# Design review: a minibinder for a Bradyrhizobium protein

The target is a dinitrogenase iron-molybdenum cofactor biosynthesis domain-containing protein from Bradyrhizobium.

Target sequence: MKIDSTTFGTITIDGKTYEHDVVVRLSGEIVKRKKKLSKKLHGTSHVLSEDEARFLFERGCDQVVIGSGQMGNVHLSPEAEAYFERKGCEVLLKPTPEAIQMFNRSRARRIGLFHVTC

Starting minibinder sequence: SEERRRRFMAREASRALREARRLRGGERLRVFDNFIDLFEDDEEEEDEVGRLFRSFRRSLIRAVARSPEAGFRVFERFVRRISQ

Folding the sequences together gives this model.
């Protein structure tokens, strides 16, 4: 599978364009991001909560690639950082245009979270 | 109520528009994104306010793909529409 491109508000994966934030599972399955898990705790989806980190994590995951938006607006809460650290899962956080290239090049067992607006 | 949600959205949209007028490019987009994030729950509502917001979001995405200025014009039209 290949993440083809991203623009403000969009991401194209295997020729299909999504107009919302997405999660790429270990299996390659594409699902919609559950922003509510972060908004509920932090009042914004631009701060990733521990609850959202728990949702993202899958057993056997070595790496989570996070596209932080076209302008890099997303960051992890301290609790989310600690969660991934406890799980031994490396966090790669970059603006989404850069993050999709990292995701495509990675050979690790990785998941992806891609914020597609700012 | 739908009326209360509309009023609140109109106030916040007007505030965001005033802020965006003082900015350019990427900084403007950040204002739009923060506004969108604030009202994301309204995307799920099946009333007129929800429909207006979803239509606005789609139009904004397409307009920004052409230019930040086109995105700004979409935002202006939305403010007028939501404010009646």
């Amino acid at each position: 599978m290949k993440i083809d491109s991203t623009t403000f508000g969009t991401i194209t994966i295997d020729g299909k364009t999504y107009e919302h934030d997405v999660v790429v599972r270990l299996s390659g399955e594409i699902v919609k991001r559950k922003k509510k898990l972060s908004k509920k705790l932090h009042g914004t989806s631009h701060v990733l909560s521990e609850d959202e980190a728990r949702f993202l994590f899958e057993r056997g995951c070595d790496q989570v690639v996070i596209g932080s938006g076209q302008m890099g607006n997303v960051h992890l809460s301290p609790e989310a950082e600690a969660y991934f650290e406890r799980k031994g899962c490396e966090v790669l956080l970059k603006p989404t245009p850069e993050a999709i290239q990292m995701f495509n090049r990675s050979r690790a067992r990785r998941i992806g979270l891609f914020h597609v607006t700012c | 109520s739908e009326e209360r949600r509309r009023r609140f959205m109109a106030r916040e949209a007007s505030r965001a528009l005033r802020e965006a007028r003082r900015l350019r490019g990427g900084e403007r987009l950040r204002v739009f994104d923060n506004f969108i994030d604030l009202f994301e729950d309204d995307e799920e509502e099946e009333d007129e306010v929800g429909r207006l917001f979803r239509s606005f979001r789609r139009s904004l995405i397409r307009a920004v793909a052409r230019s930040p200025e086109a995105g700004f014009r979409v935002f202006e039209r939305f403010v007028r529409r939501i404010s009646q």

All structures and effects on binding described here are computed predictions, and none has been tested by experiment.

## Design 1: L29F, D37Q, I61L

Binding is modeled for the L29F, D37Q and I61L variant, and the result is a large loss relative to the starting sequence, which serves as the template until a design improves on it. In the template, binder L29 and I61 rest against target F8 and G9, respectively, while binder D37 hydrogen bonds to target T44 and S45. Glutamine may be too long for that loop, but the variant has no reliable pose and the three effects cannot be separated.

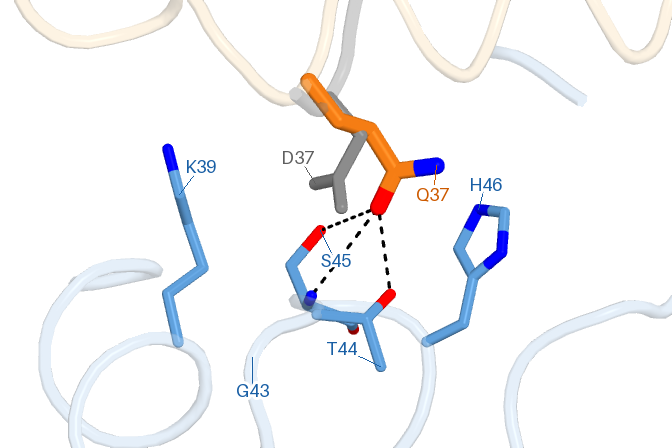
D37Q beside target K39 and G43 to H46, with the old side chain in gray, the new one in orange and target residues in blue. Each close-up shows one of several predicted models, with close polar atoms joined by dashes; the text goes by what most predictions agree on, which may be fewer bonds.

## Design 2: L60A

Following L60A, the binder is predicted to bind more weakly than the template. L60, on binder helix 3, lies against target F8, whereas alanine keeps no steady contact. The hydrogen bond from binder D33 to target H115 also disappears. The aromatic ring probably needs a nonpolar partner with more reach than a methyl group, and L60 stays.

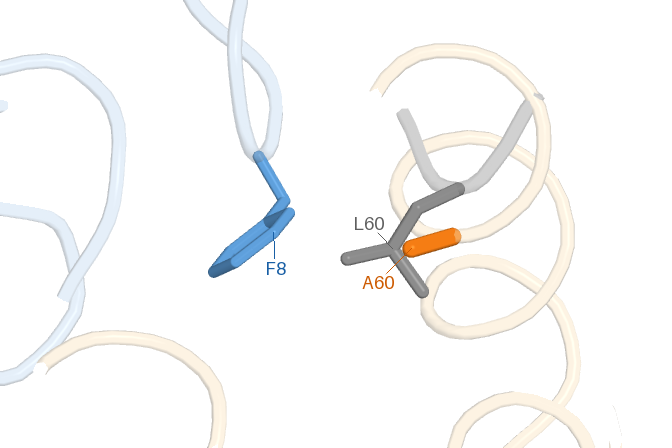
L60A beside target F8.

## Design 3: D37G, R58V, V64I

The predicted consequence of D37G, R58V and V64I is greatly weakened binding, so none is kept. Glycine removes the binder carboxylate that engages target T44 and S45, and may also loosen helix 2. Valine cannot replace the salt bridge from binder R58 to target E19, and isoleucine adds bulk beside target F8. Any of these could matter, as the variant cannot be placed on the target with confidence.

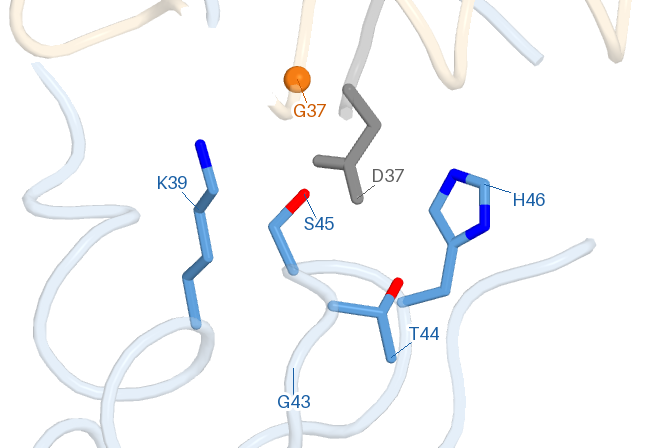
D37G with target K39, G43, T44, S45 and H46.

## Design 4: R30M, D33Q

For the R30M and D33Q variant, computed binding falls far below the template's, and both mutations are dropped. On helix 2 of the template, R30 hydrogen bonds to target N73, and D33 to target H46, H115, T117 and the backbone of C118. A longer, neutral glutamine plausibly disrupts this compact polar network, though no dependable pose shows it and R30M may contribute.

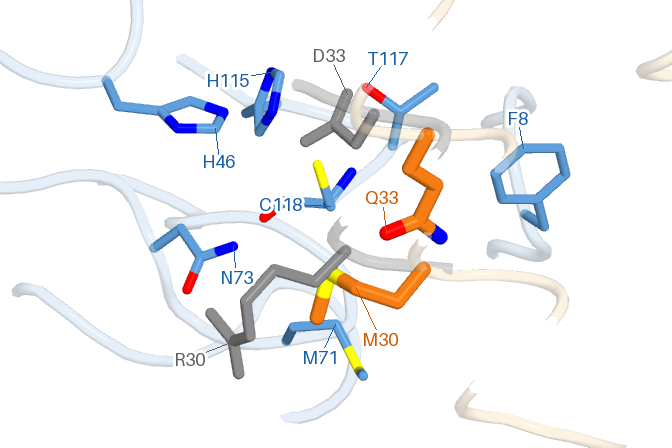
D33Q and R30M among target residues including H46, N73, H115, T117 and C118.

## Design 5: E40K, I61V, V64K

With E40K, I61V and V64K, the binder is expected to bind much more weakly, and the template stands. E40, in the binder loop after helix 2, forms a salt bridge with target K35, so lysine there would bring like charges together. V64K puts a charge where valine meets target F8, and I61V shortens the side chain over target G9. These explanations rest on the template's contacts, since the variant's placement is uncertain.

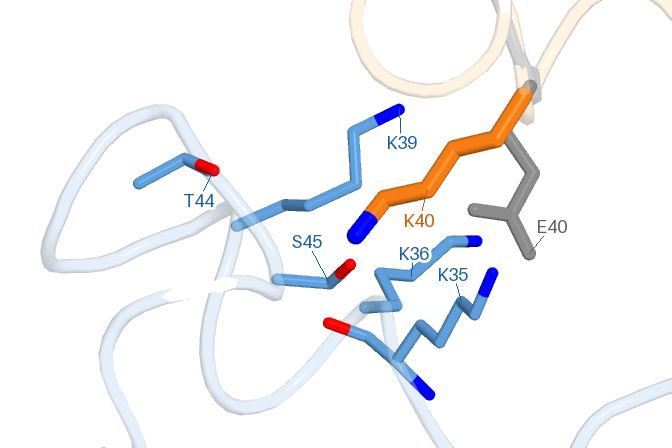
E40K, with the variant laid onto the earlier design's pose, near target K35, K36, K39, T44 and S45.

## Design 6: D37Y, E40L

The modeled effect of D37Y and E40L is sharply weakened binding, and neither carries forward. The binder gives up two carboxylates, one bonded to target T44 and S45 and the other paired with target K35. No trustworthy pose emerges, but an aromatic ring and a leucine seem poorly suited to this polar, lysine-rich surface.

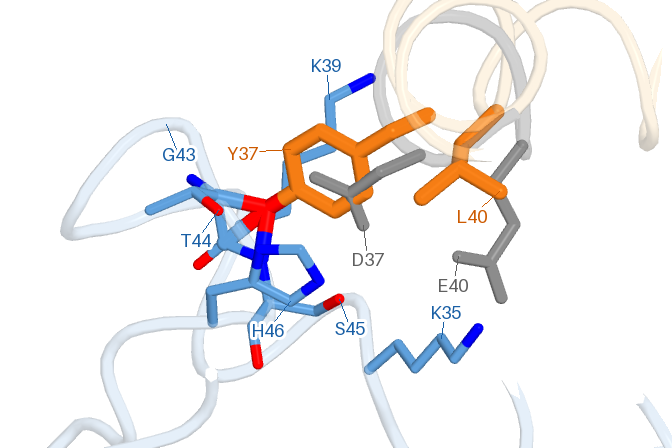
D37Y and E40L with target K35, K39 and G43 to H46.

## Design 7: R58S, I61V

Binding is estimated for the R58S and I61V variant, and the result is a loss relative to the template, which is retained. Binder V61 still covers target G9 as isoleucine does, but S58 only grazes target E19, where arginine forms a salt bridge. The missing charge pair is the likelier cause, although neither mutation is tested alone.

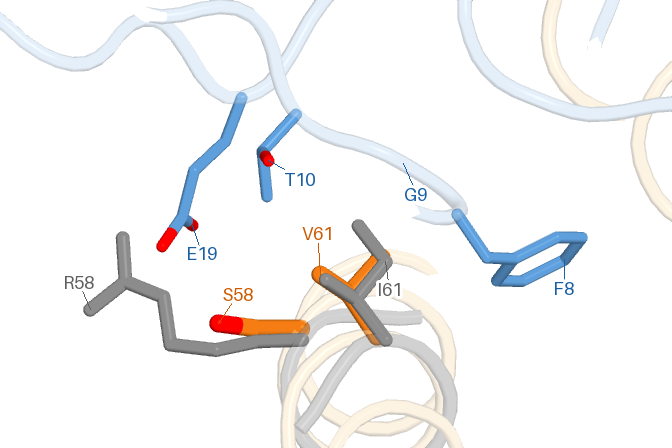
I61V and R58S with target F8, G9, T10 and E19.

## Design 8: L38K

Following L38K, the binder is predicted to bind more strongly, and this design becomes the template. Position 38, on binder helix 2, makes only glancing contact with target K39 as either leucine or lysine. Elsewhere, binder R30 gains packing against target M71 and C118. A small adjustment of the helix could be responsible, but the contacts at position 38 do not explain the gain.

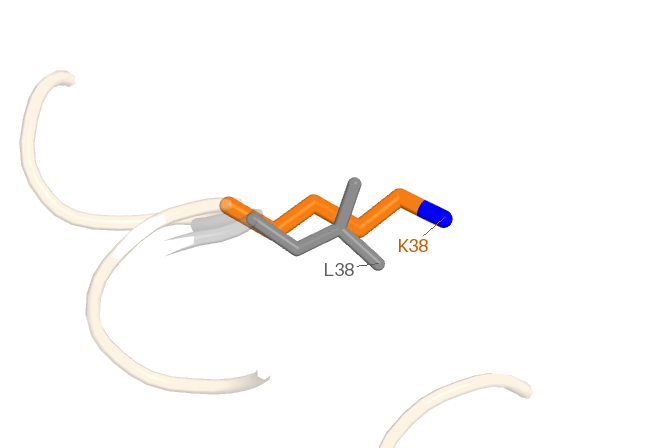
L38K, with no target residue close enough to be drawn.

## Design 9: D33N, R62E, V64D

The computed consequence of D33N, R62E and V64D is much weaker binding, with no reliable pose, so the L38K template remains. Asparagine keeps the size of binder D33 but changes its charge and hydrogen bonding near target H46 and T117. R62E brings an acid near target E19, and V64D puts another against target F8. Each is a plausible liability.

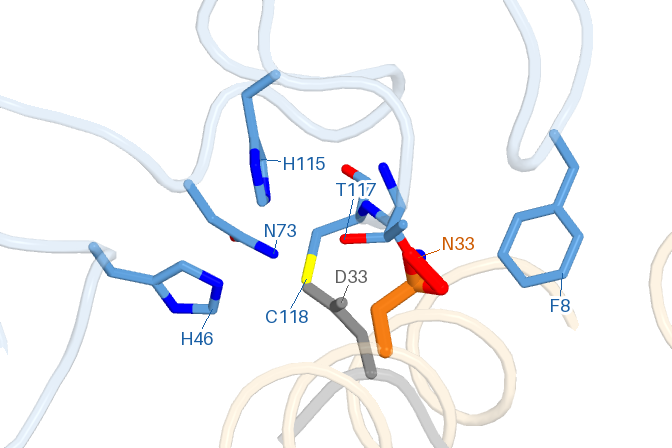
D33N with target F8, H46, N73, H115, T117 and C118.

## Design 10: L29E, K38V, V64F

Modeling of the L29E, K38V and V64F variant gives a large loss in binding, and all three mutations are discarded. Binder L29 and V64 both lean on target F8 in the template. Glutamate would bring charge into that nonpolar patch, and phenylalanine might crowd it. K38V also removes the newly adopted lysine. The variant's position on the target is unresolved, which leaves the cause open.

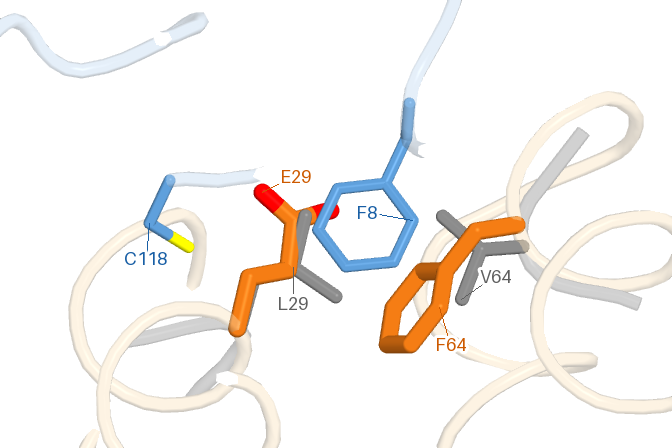
L29E and V64F with target F8 and C118.

## Design 11: E44V, R57N

After E44V and R57N, predicted binding is far weaker, and the template is unchanged. Binder position 44 has no lasting target contact before or after. R57, on binder helix 3, hydrogen bonds to the backbone of target E19, a bond that asparagine loses, probably for lack of reach. Binder D41 also stops packing against target K36, so an indirect effect of E44V on the loop remains possible.

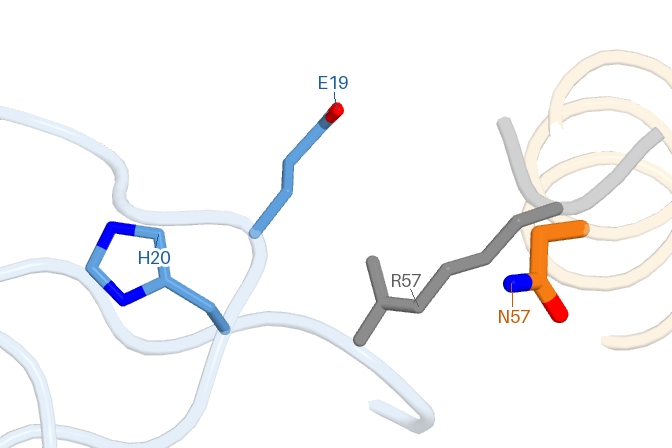
R57N with target E19 and H20.

## Design 12: E40D

The expected consequence of E40D is roughly preserved binding, and the template keeps E40. The shorter acid retains the salt bridge to target K35 but no longer packs against it. Its backbone gains a hydrogen bond to target K39, while binder D41 loses its packing on target K36. These exchanges appear to balance, suggesting that either acid can serve here.

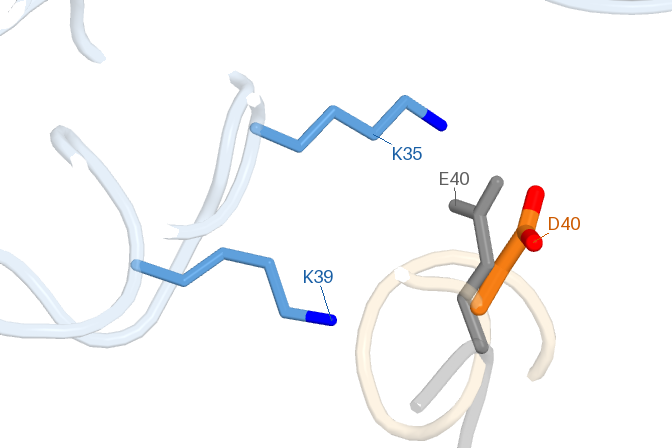
E40D with target K35 and K39.

## Design 13: R30F, E40D

Binding is computed for the R30F and E40D variant, and the result is a gain, so both mutations enter the template. Binder F30 gives up arginine's hydrogen bonds to target N73 and the M71 backbone, and lies against M71, N73 and C118. Binder D40 keeps the salt bridge to target K35, and binder E43 gains one to target K32.

Because E40D alone is about neutral on the same template, R30F probably supplies the gain. A rigid ring may cover this partly nonpolar patch better than a flexible, charged side chain.

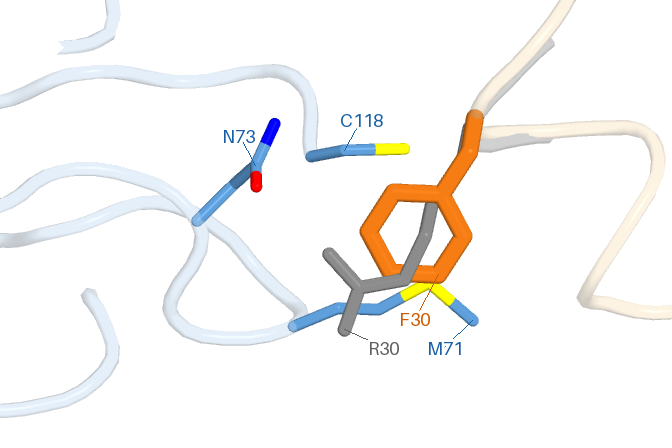
R30F with target M71, N73 and C118.

## Design 14: L29A, R58N

Following L29A and R58N, the binder is modeled as binding far more weakly, and neither is adopted. In the current template, L29 packs against target M71, whereas alanine merely brushes M71 and C118. Binder N58 stays near target E19 but loses the salt bridge. Nonpolar packing and a charge pair thus go together, and both may contribute.

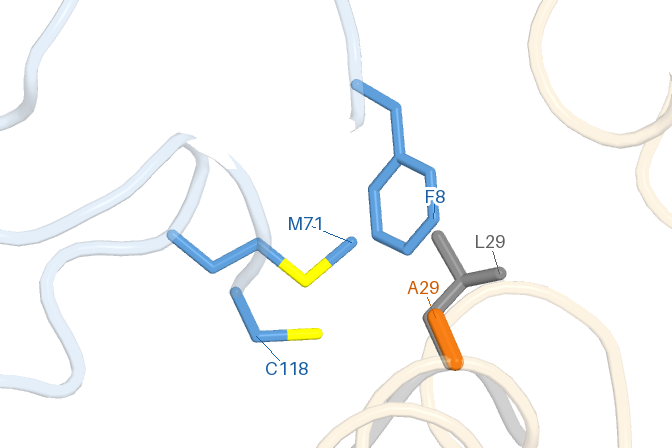
L29A with target F8, M71 and C118.

## Design 15: G26N, D40N

The predicted effect of G26N and D40N is essentially unchanged binding, so the template stays. Binder N26 adds packing against target M71, and N40 trades the salt bridge to target K35 for a hydrogen bond to target K39. Binder D41 gains a salt bridge to target K36 as E43 loses its own to target K32. The acidic loop seems able to change partners, though N26 could be masking a cost.

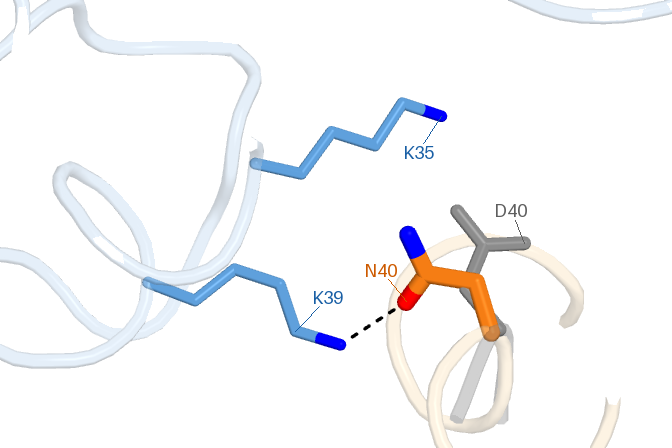
D40N with target K35 and K39.

## Design 16: F8L, G26L, V74A

For the variant with binder mutations F8L, G26L and V74A, modeled binding shows a gain, and all three join the template. None of the new residues, on helices 1, 2 and 4, holds a steady target contact, so direct interactions do not explain the result.

The contact changes appear in the binder loop. The backbones of D40 and D42 gain hydrogen bonds to target K39 and K32, respectively, D42 packs against target K34, and E43 loses its salt bridge to target K32. Altered packing within the binder may reposition the loop, but no single mutation can be credited.

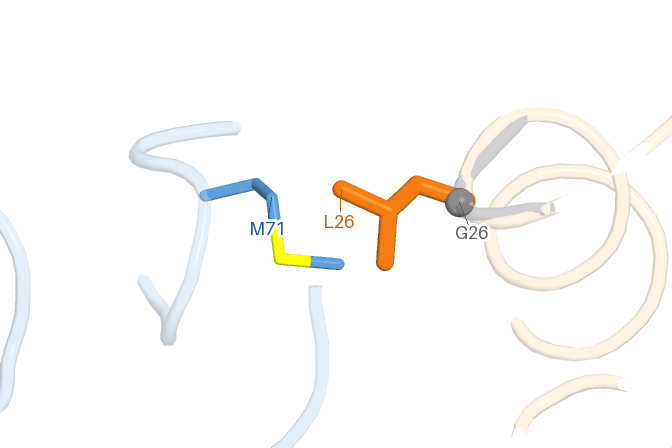
G26L with target M71.

## Design 17: L29F, D37S

With L29F and D37S, the binder is expected to bind far more weakly, and the template is kept. Binder S37 still touches target H46 but loses aspartate's hydrogen bonds to target K39, T44 and S45. Binder F29 leaves target M71 and only skims C118. The binder loop loses contacts with target K34 and K39, and new ones, such as binder D40 packing on target K35, apparently do not compensate. Serine may be too short for the polar site, although L29F could share the blame.

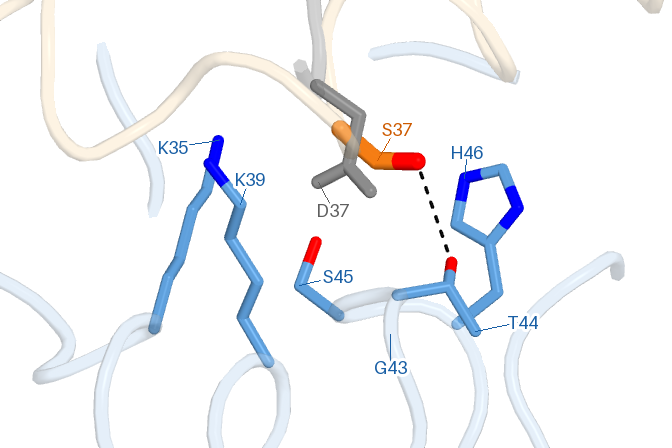
D37S with target K35, K39 and G43 to H46.

## Design 18: D33Y

The computed consequence of D33Y is greatly weakened binding, so D33 stays. Tyrosine packs against target F8 and T117 but forfeits the hydrogen bonds to target H46, T117 and the C118 backbone. Neighboring contacts change too: binder L29 loses target M71, F30 swaps target N73 for F8, and D37 loses target T44 while gaining bonds to K35 and H46. This single mutation suggests that added packing cannot replace the small acid's polar network.

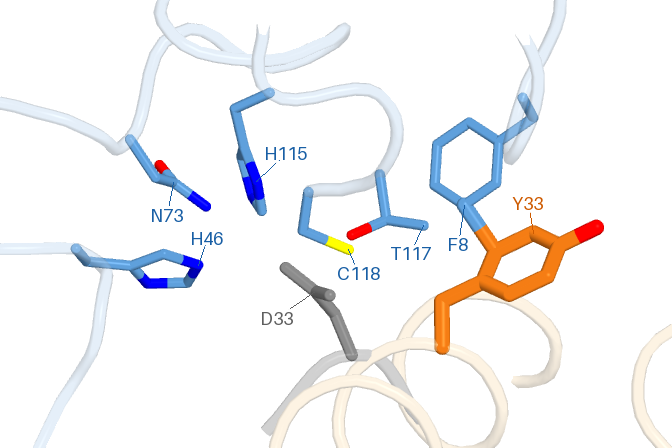
D33Y with target F8, H46, N73, H115, T117 and C118.

## The final design and what the predictions favor

Design 16 is the best overall, with a confidently modeled interface and predicted binding far better than the start. It carries F8L, G26L, R30F, L38K, E40D and V74A.

Final sequence: SEERRRRLMAREASRALREARRLRGLERLFVFDNFIDKFDDDEEEEDEVGRLFRSFRRSLIRAVARSPEAGFRAFERFVRRISQ

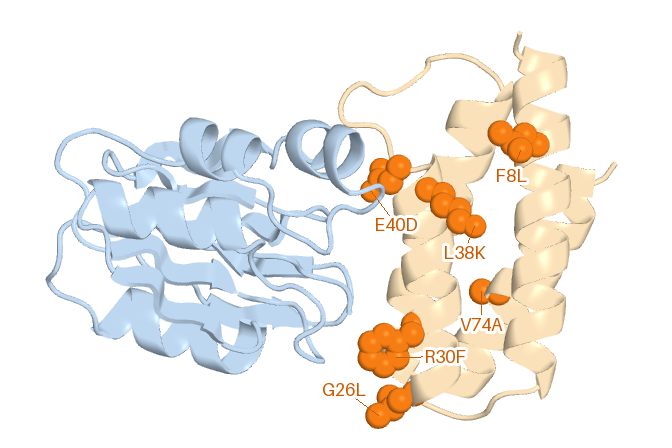
The whole final complex, with the target in pale blue, the binder in pale orange and side chains that differ from the start as orange spheres.

The predictions favor two aspartates on binder helix 2: D33 for target H46, T117 and C118, and D37 for target T44 and S45. Every design replacing either fares much worse, though only D33 is tested alone. Beside them, the models prefer nonpolar cover, with binder L29 and an aromatic F30 at target M71, and binder L60, I61 and V64 over target F8 and G9.

Around this core, the predictions favor an acidic binder loop, with D40, D42 and E44 facing the target lysines from K32 to K39. They also support keeping binder R57 and R58 near target E19, although only R57 holds a steady contact in the final model. Binder K38 and the combination of L8, L26 and A74 help for reasons that direct contacts leave unexplained.

The changes to avoid, on these predictions, are replacing binder D33 or D37 and trimming L60. Evidence from combined mutations also argues against resizing L29, shortening the two arginines, placing charge against target F8 and putting a lysine opposite target K35.